Interviewer: The target is the ribosomal silencing factor RsfS from Clostridia.

Its sequence is: MDQKAIALAAAKALDAKRGKDIVVLKVDEMTVITDYMVIATGRSVPQVKALAENVEEELAKLDLFARRREGVNEGHWCILDYGDVMVHIFHEQDREYYQLERLWSNGTNEVEFESDGNETSAEE

The starting minibinder is: SMRAAVERALERLVERMLRKLREFVRTSPDRARAERIAADKERRIYASARRIREFAAAFPMTPDGAEAIGAHLGDLGRMFDSALERARE

All structures and binding effects here come from computer models, not measurements.

Does the I52Q and M79R pair make this a weaker binder?

Designer: Yes, far weaker in the prediction. The binder's Met79 rests against the target's Ile33 and Met86, while its Ile52 grazes Leu103 and Trp104. The variant cannot be placed reliably. Polar side chains may suit these greasy patches poorly, but neither mutation is isolated. The starting design stays as the baseline.

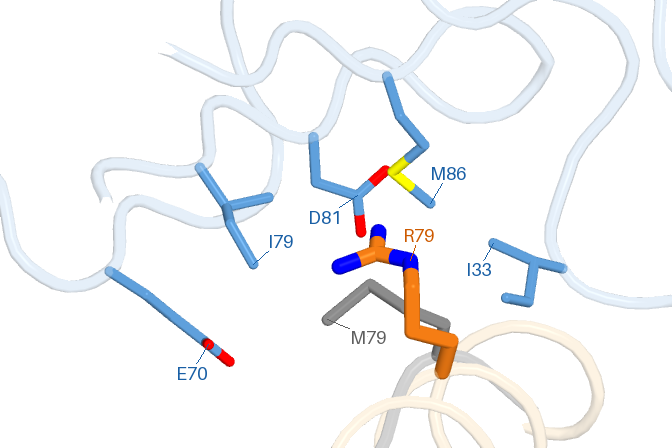
M79R overlaid on the baseline pose, with the old side chain gray, the new one orange, and target residues including Ile33, Ile79 and Met86 blue. Throughout, dashed lines are the polar contacts of just the one model drawn; the discussion ignores those that don't recur across predictions.

Interviewer: In which direction does S48M move binding?

Designer: Sharply downward, as computed. Ser48, on binder helix 2, hydrogen-bonds to the target's Thr31 and the backbones of Met30 and Val32. Methionine keeps the backbone link to Met30 but trades the other bonds for packing against Thr31, Val32 and Trp104. Helix 3 also loses contacts with target Tyr98, suggesting that the bulk shifts the binder.

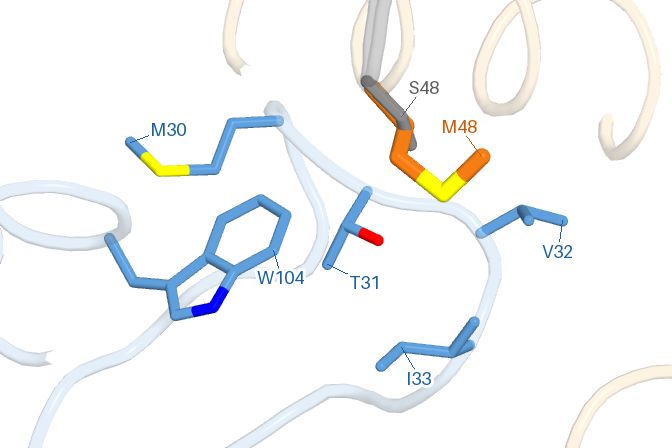
S48M beside target Met30, Thr31, Val32 and Trp104.

Interviewer: What does R78F do to the interaction?

Designer: It is predicted to loosen it greatly. Arg78, on binder helix 3, forms a salt bridge with target Glu70. Phenylalanine lies against the target's Arg68 and Glu70, which probably cannot make up for that charge pairing. Hydrogen bonds to target Thr34 and Tyr97 disappear too.

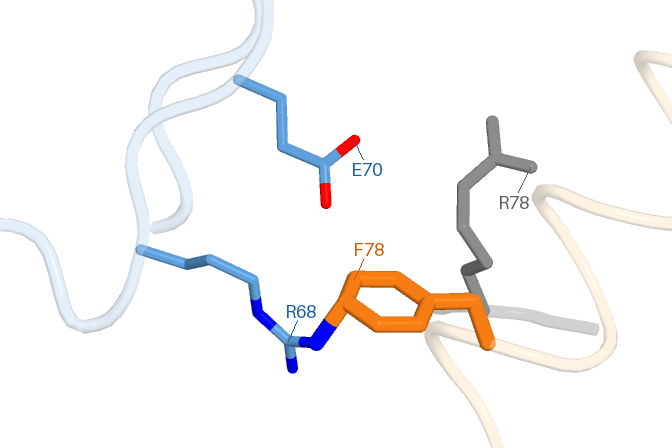
R78F with target Arg68 and Glu70.

Interviewer: Which binds more tightly, the design with E67Y and A71I or the baseline?

Designer: The baseline, by a wide predicted margin. Binder Glu67 hydrogen-bonds to target Tyr97, which the new tyrosine only brushes. Isoleucine keeps alanine's contact with target Tyr98 and reaches Trp77, but the binder's Asp75 loses Trp77 and its Ser82 loses a bond to target Asp81. The missing hydrogen bonds may outweigh the added packing.

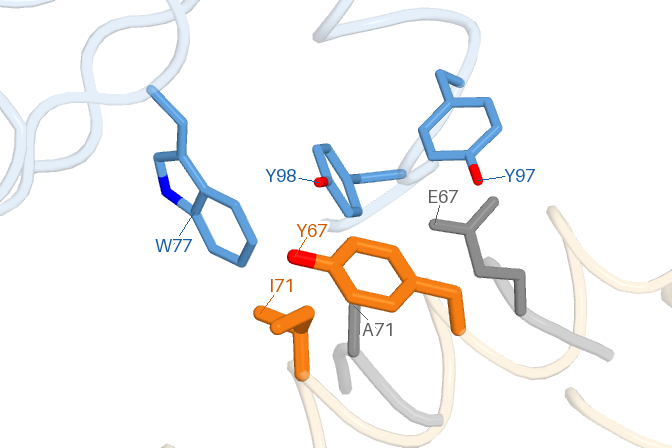
A71I and E67Y near target Trp77, Tyr97 and Tyr98.

Interviewer: Might S48Q weaken the binder?

Designer: Yes, modelled binding is much weaker, and no dependable arrangement emerges. Glutamine is polar, but it is probably too long to reproduce serine's close hydrogen bonds to the target loop at Thr31 and Val32.

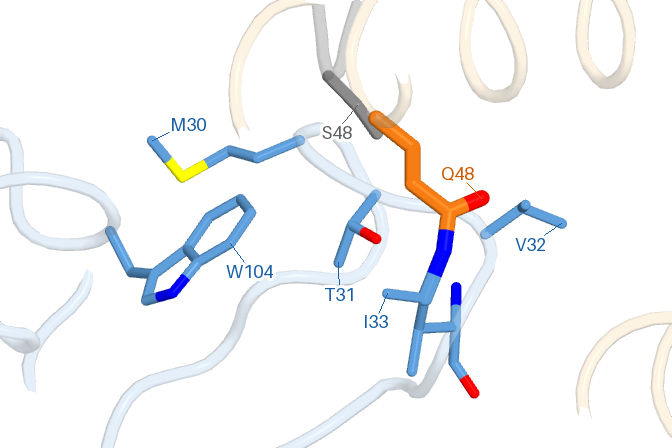
S48Q with target Met30, Thr31, Val32 and Trp104.

Interviewer: Which way does binding go with S48N and A83F?

Designer: Steeply down in the prediction, with the binder's placement uncertain. Asparagine replaces the same loop-binding serine, and phenylalanine replaces an alanine that just skims target Val32. The other Ser48 replacements make crowding there plausible, though the new ring could contribute.

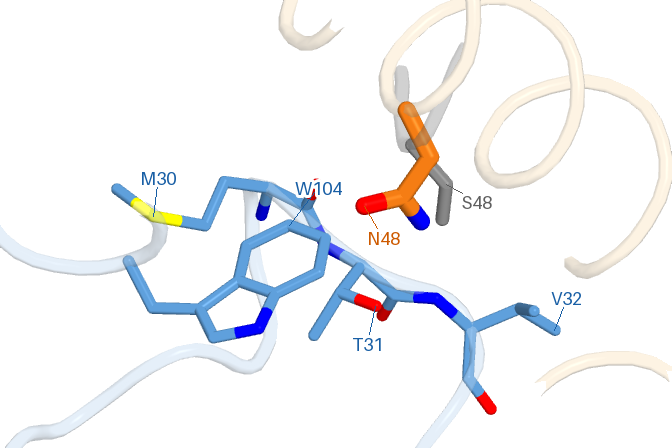
S48N overlaid on the baseline pose, near target Met30, Thr31 and Val32.

Interviewer: Tell me what R44K with E85D does to the interaction.

Designer: Nothing notable; it is predicted to hold. Binder Arg44 hydrogen-bonds to the target backbone at Asp28, Thr31 and Thr34 and forms a salt bridge with Asp35. Lysine retains only the Asp28 bond and packing against Thr31 and Val32. Shortening binder Glu85 removes a marginal contact with target Arg68. A long, positive side chain may be enough at position 44, but without a gain the baseline stays.

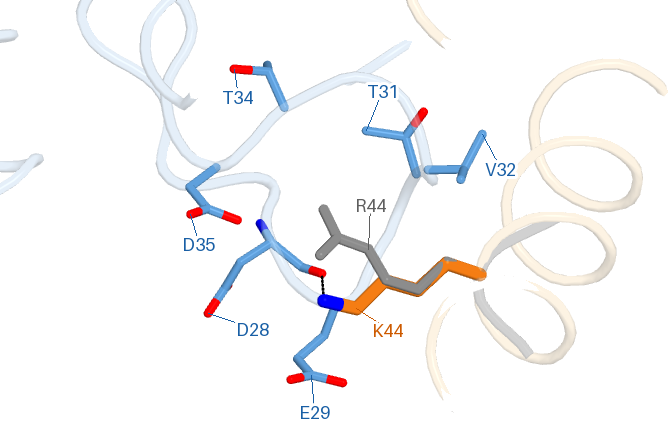
R44K among target Asp28, Thr31, Val32, Thr34 and Asp35.

Interviewer: Compare the F55H and D64E design with the baseline. Which is tighter?

Designer: The baseline is expected to be far tighter. The binder's Phe55 leans on target Arg102 and Leu103, and its Asp64 meets Tyr97 through packing and a backbone hydrogen bond. The variant has no trustworthy bound model. A smaller, more polar ring may cover Leu103 poorly, though either mutation could be responsible.

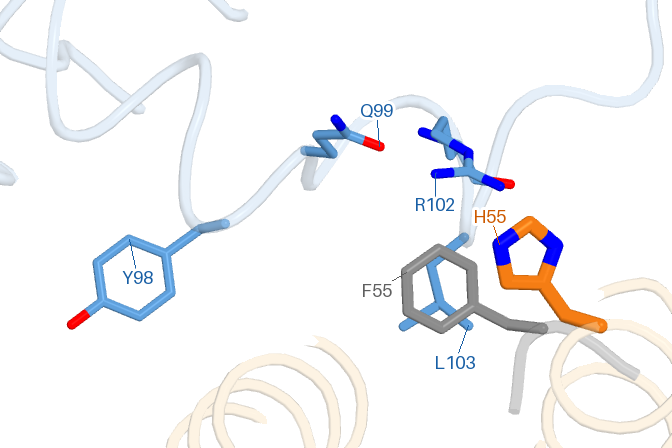
F55H near target Gln99, Arg102 and Leu103.

Interviewer: Is the binder any weaker with F59Y?

Designer: Yes, much weaker, as modelled. Phe59, in a binder loop, touches target Gln99. Tyrosine keeps that contact and adds a hydrogen bond to the backbone of target Tyr97, so the contacts don't explain the loss.

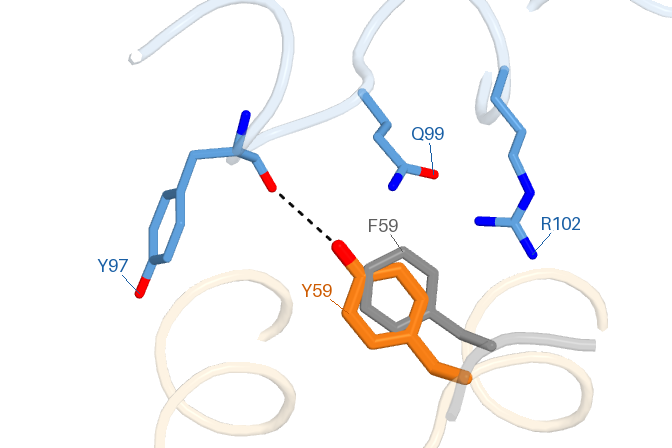
F59Y with target Tyr97, Gln99 and Arg102.

Interviewer: What direction does binding take with R44E and I45V?

Designer: Predicted binding falls a long way, and the complex is left unresolved. Glutamate puts a negative charge where arginine pairs with target Asp35, while valine shortens a side chain touching target Val32. Since lysine appears tolerated at position 44, charge reversal is a likely cause, but it is not isolated.

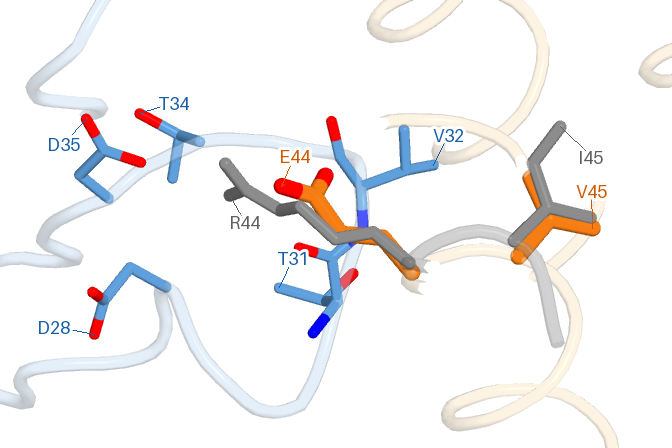
R44E and I45V overlaid on the baseline pose, beside target Asp28, Val32 and Asp35.

Interviewer: How do A68M and H72L affect the interaction?

Designer: They loosen it severely in the prediction, leaving no convincing bound position. Binder His72 nestles among the target's Tyr98, Leu100 and Leu103 and hydrogen-bonds to the Tyr98 backbone. A leucine side chain cannot make that bond, and methionine may crowd the spot where binder Ala68 skims target Tyr97 and Tyr98.

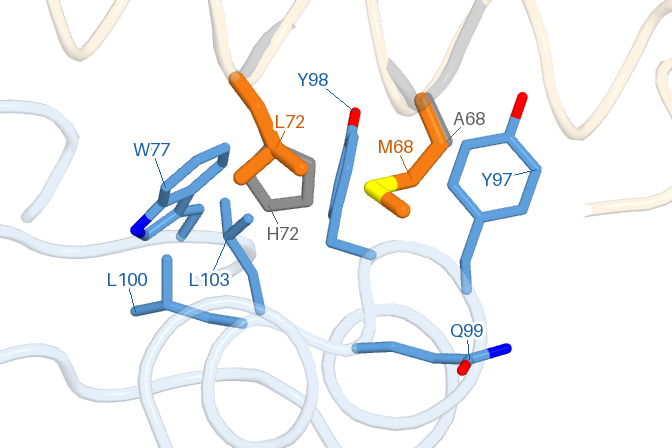
H72L and A68M overlaid on the baseline pose, with target Tyr97, Tyr98, Leu100 and Leu103.

Interviewer: Which holds the target more tightly, A58S or the baseline?

Designer: The A58S design, according to the prediction. Ala58, on binder helix 2, hardly reaches target Arg102, whereas serine hydrogen-bonds to it through both side chain and backbone. That seems to outweigh the packing lost between binder Phe59 and target Gln99, and between binder Asp75 and target Trp77. A58S joins the baseline.

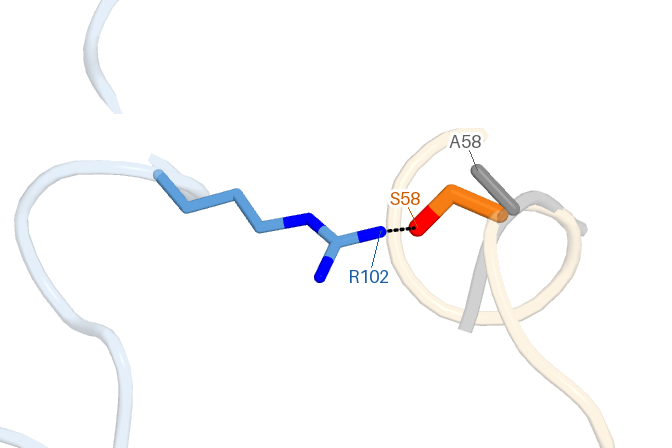
A58S beside target Arg102.

Interviewer: On that baseline, does F59L make a weaker binder?

Designer: Yes, far weaker by computation, with no reliable placement. Binder Phe59 now only grazes target Arg102, so its contacts offer little explanation. Since tyrosine also fares badly, phenylalanine may help shape the binder's own loop.

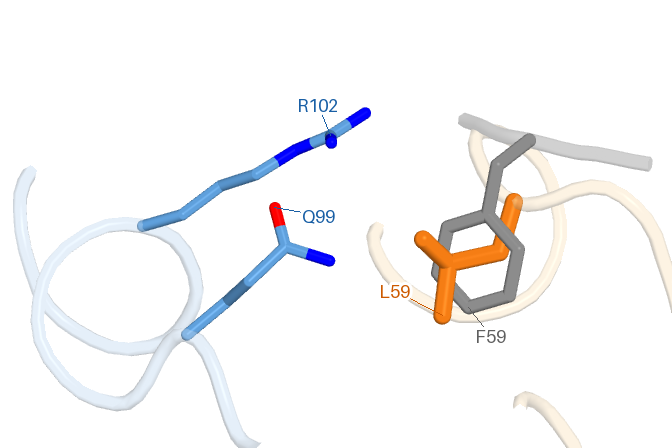
F59L overlaid on the baseline pose, near target Gln99 and Arg102.

Interviewer: Which way do R51S and A83V shift binding?

Designer: Upward: predicted binding improves. Binder Arg51 lies across target Met30, Leu103 and Trp104 and bonds to the backbones of Arg102, Leu103 and Ser105. Serine keeps the Trp104 contact and bonds to the Met30 backbone instead. On helix 3, valine reaches target Ile33, where alanine has no steady partner. Either mutation could supply the gain, and both enter the baseline.

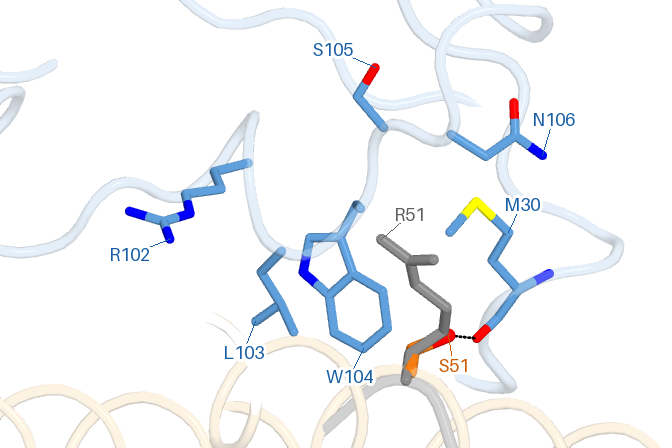
R51S among target Met30, Arg102, Leu103, Trp104 and Ser105.

Interviewer: What happens to the interaction with A47G and D64E?

Designer: It loosens in the model. Glycine gives up most of alanine's contact with target Met30, and binder Ser51 loses its bond to that residue. Binder Glu64 stays against target Tyr97 and adds a backbone hydrogen bond. Lost packing or a more flexible helix could be the cause, though D64E is not cleared. Neither is kept.

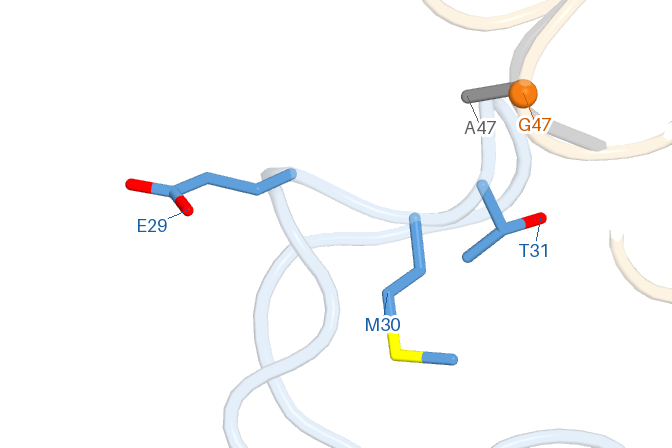
A47G beside target Glu29, Met30 and Thr31.

Interviewer: Between the baseline and the design with D75V and M79G, which binds more tightly?

Designer: The new design is predicted to. Binder Asp75 sits near the like-charged target Glu70; valine removes that charge and settles against the target's Trp77 and Ile79. Glycine gives up most of methionine's packing with target Ile33, Arg68, Ile79 and Met86, while binder Ile52 gains contact with target Leu103. Relieving repulsion and covering a greasy patch plausibly help, but glycine's share is unknown. Both are kept.

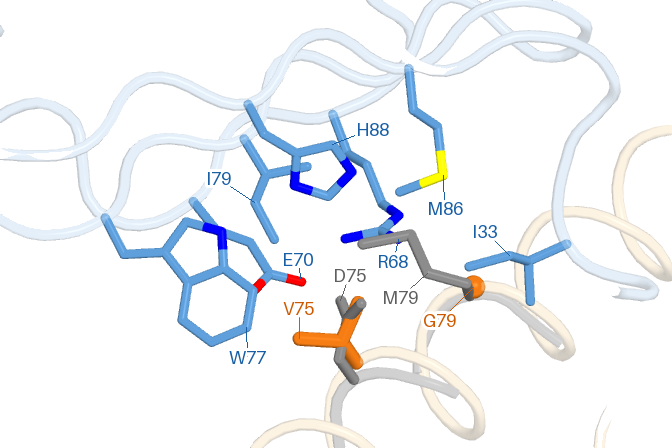
D75V and M79G with target Ile33, Glu70, Trp77, Ile79 and Met86.

Interviewer: Which design is best overall?

Designer: The one carrying R51S, A58S, D75V, M79G and A83V. It is predicted to bind far better than the start, with a confidently modelled interface.

Its sequence is: SMRAAVERALERLVERMLRKLREFVRTSPDRARAERIAADKERRIYASARSIREFAASFPMTPDGAEAIGAHLGVLGRGFDSVLERARE

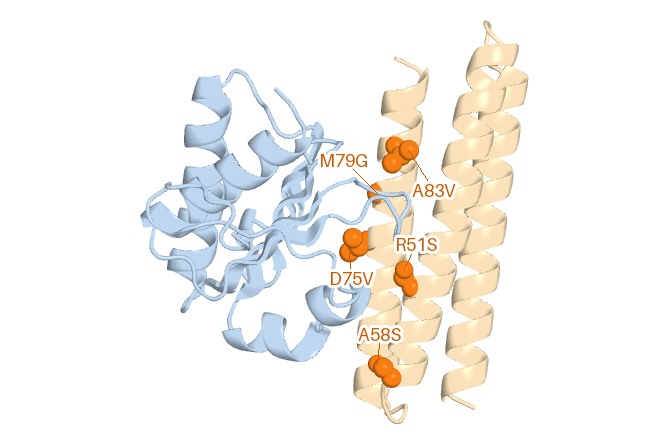
The whole final complex, with the target pale blue, the binder pale orange and side chains that differ from the start as orange spheres.

Interviewer: So what does this target want from a binder?

Designer: Along the target loop from Asp28 to Asp35, the predictions favor a positive side chain at binder position 44 and a small hydrogen-bonding serine at 48. The binder's Ile45, Ala47, Leu76, Phe80 and Val83 give nonpolar cover to the target's Met30, Val32 and Ile33.

Against the target stretch from Tyr97 to Trp104, they favor keeping the binder's Phe55 for packing and its Glu67 and His72 for hydrogen bonds, with serine at 58 to engage target Arg102. On the target's strands, they favor binder Arg78 opposite Glu70, and a nonpolar Val75 over Trp77 and Ile79. The binder's Val75 and Gly79 are supported only as a pair, as are its Ser51 and Val83.

The predictions argue against enlarging binder Ser48, replacing its Phe59, or trading its Arg78 salt bridge for a ring. Less certainly, since the evidence comes from paired mutations, they discourage negative charge at binder positions 44 and 75, positive charge at 79, and glycine at 47.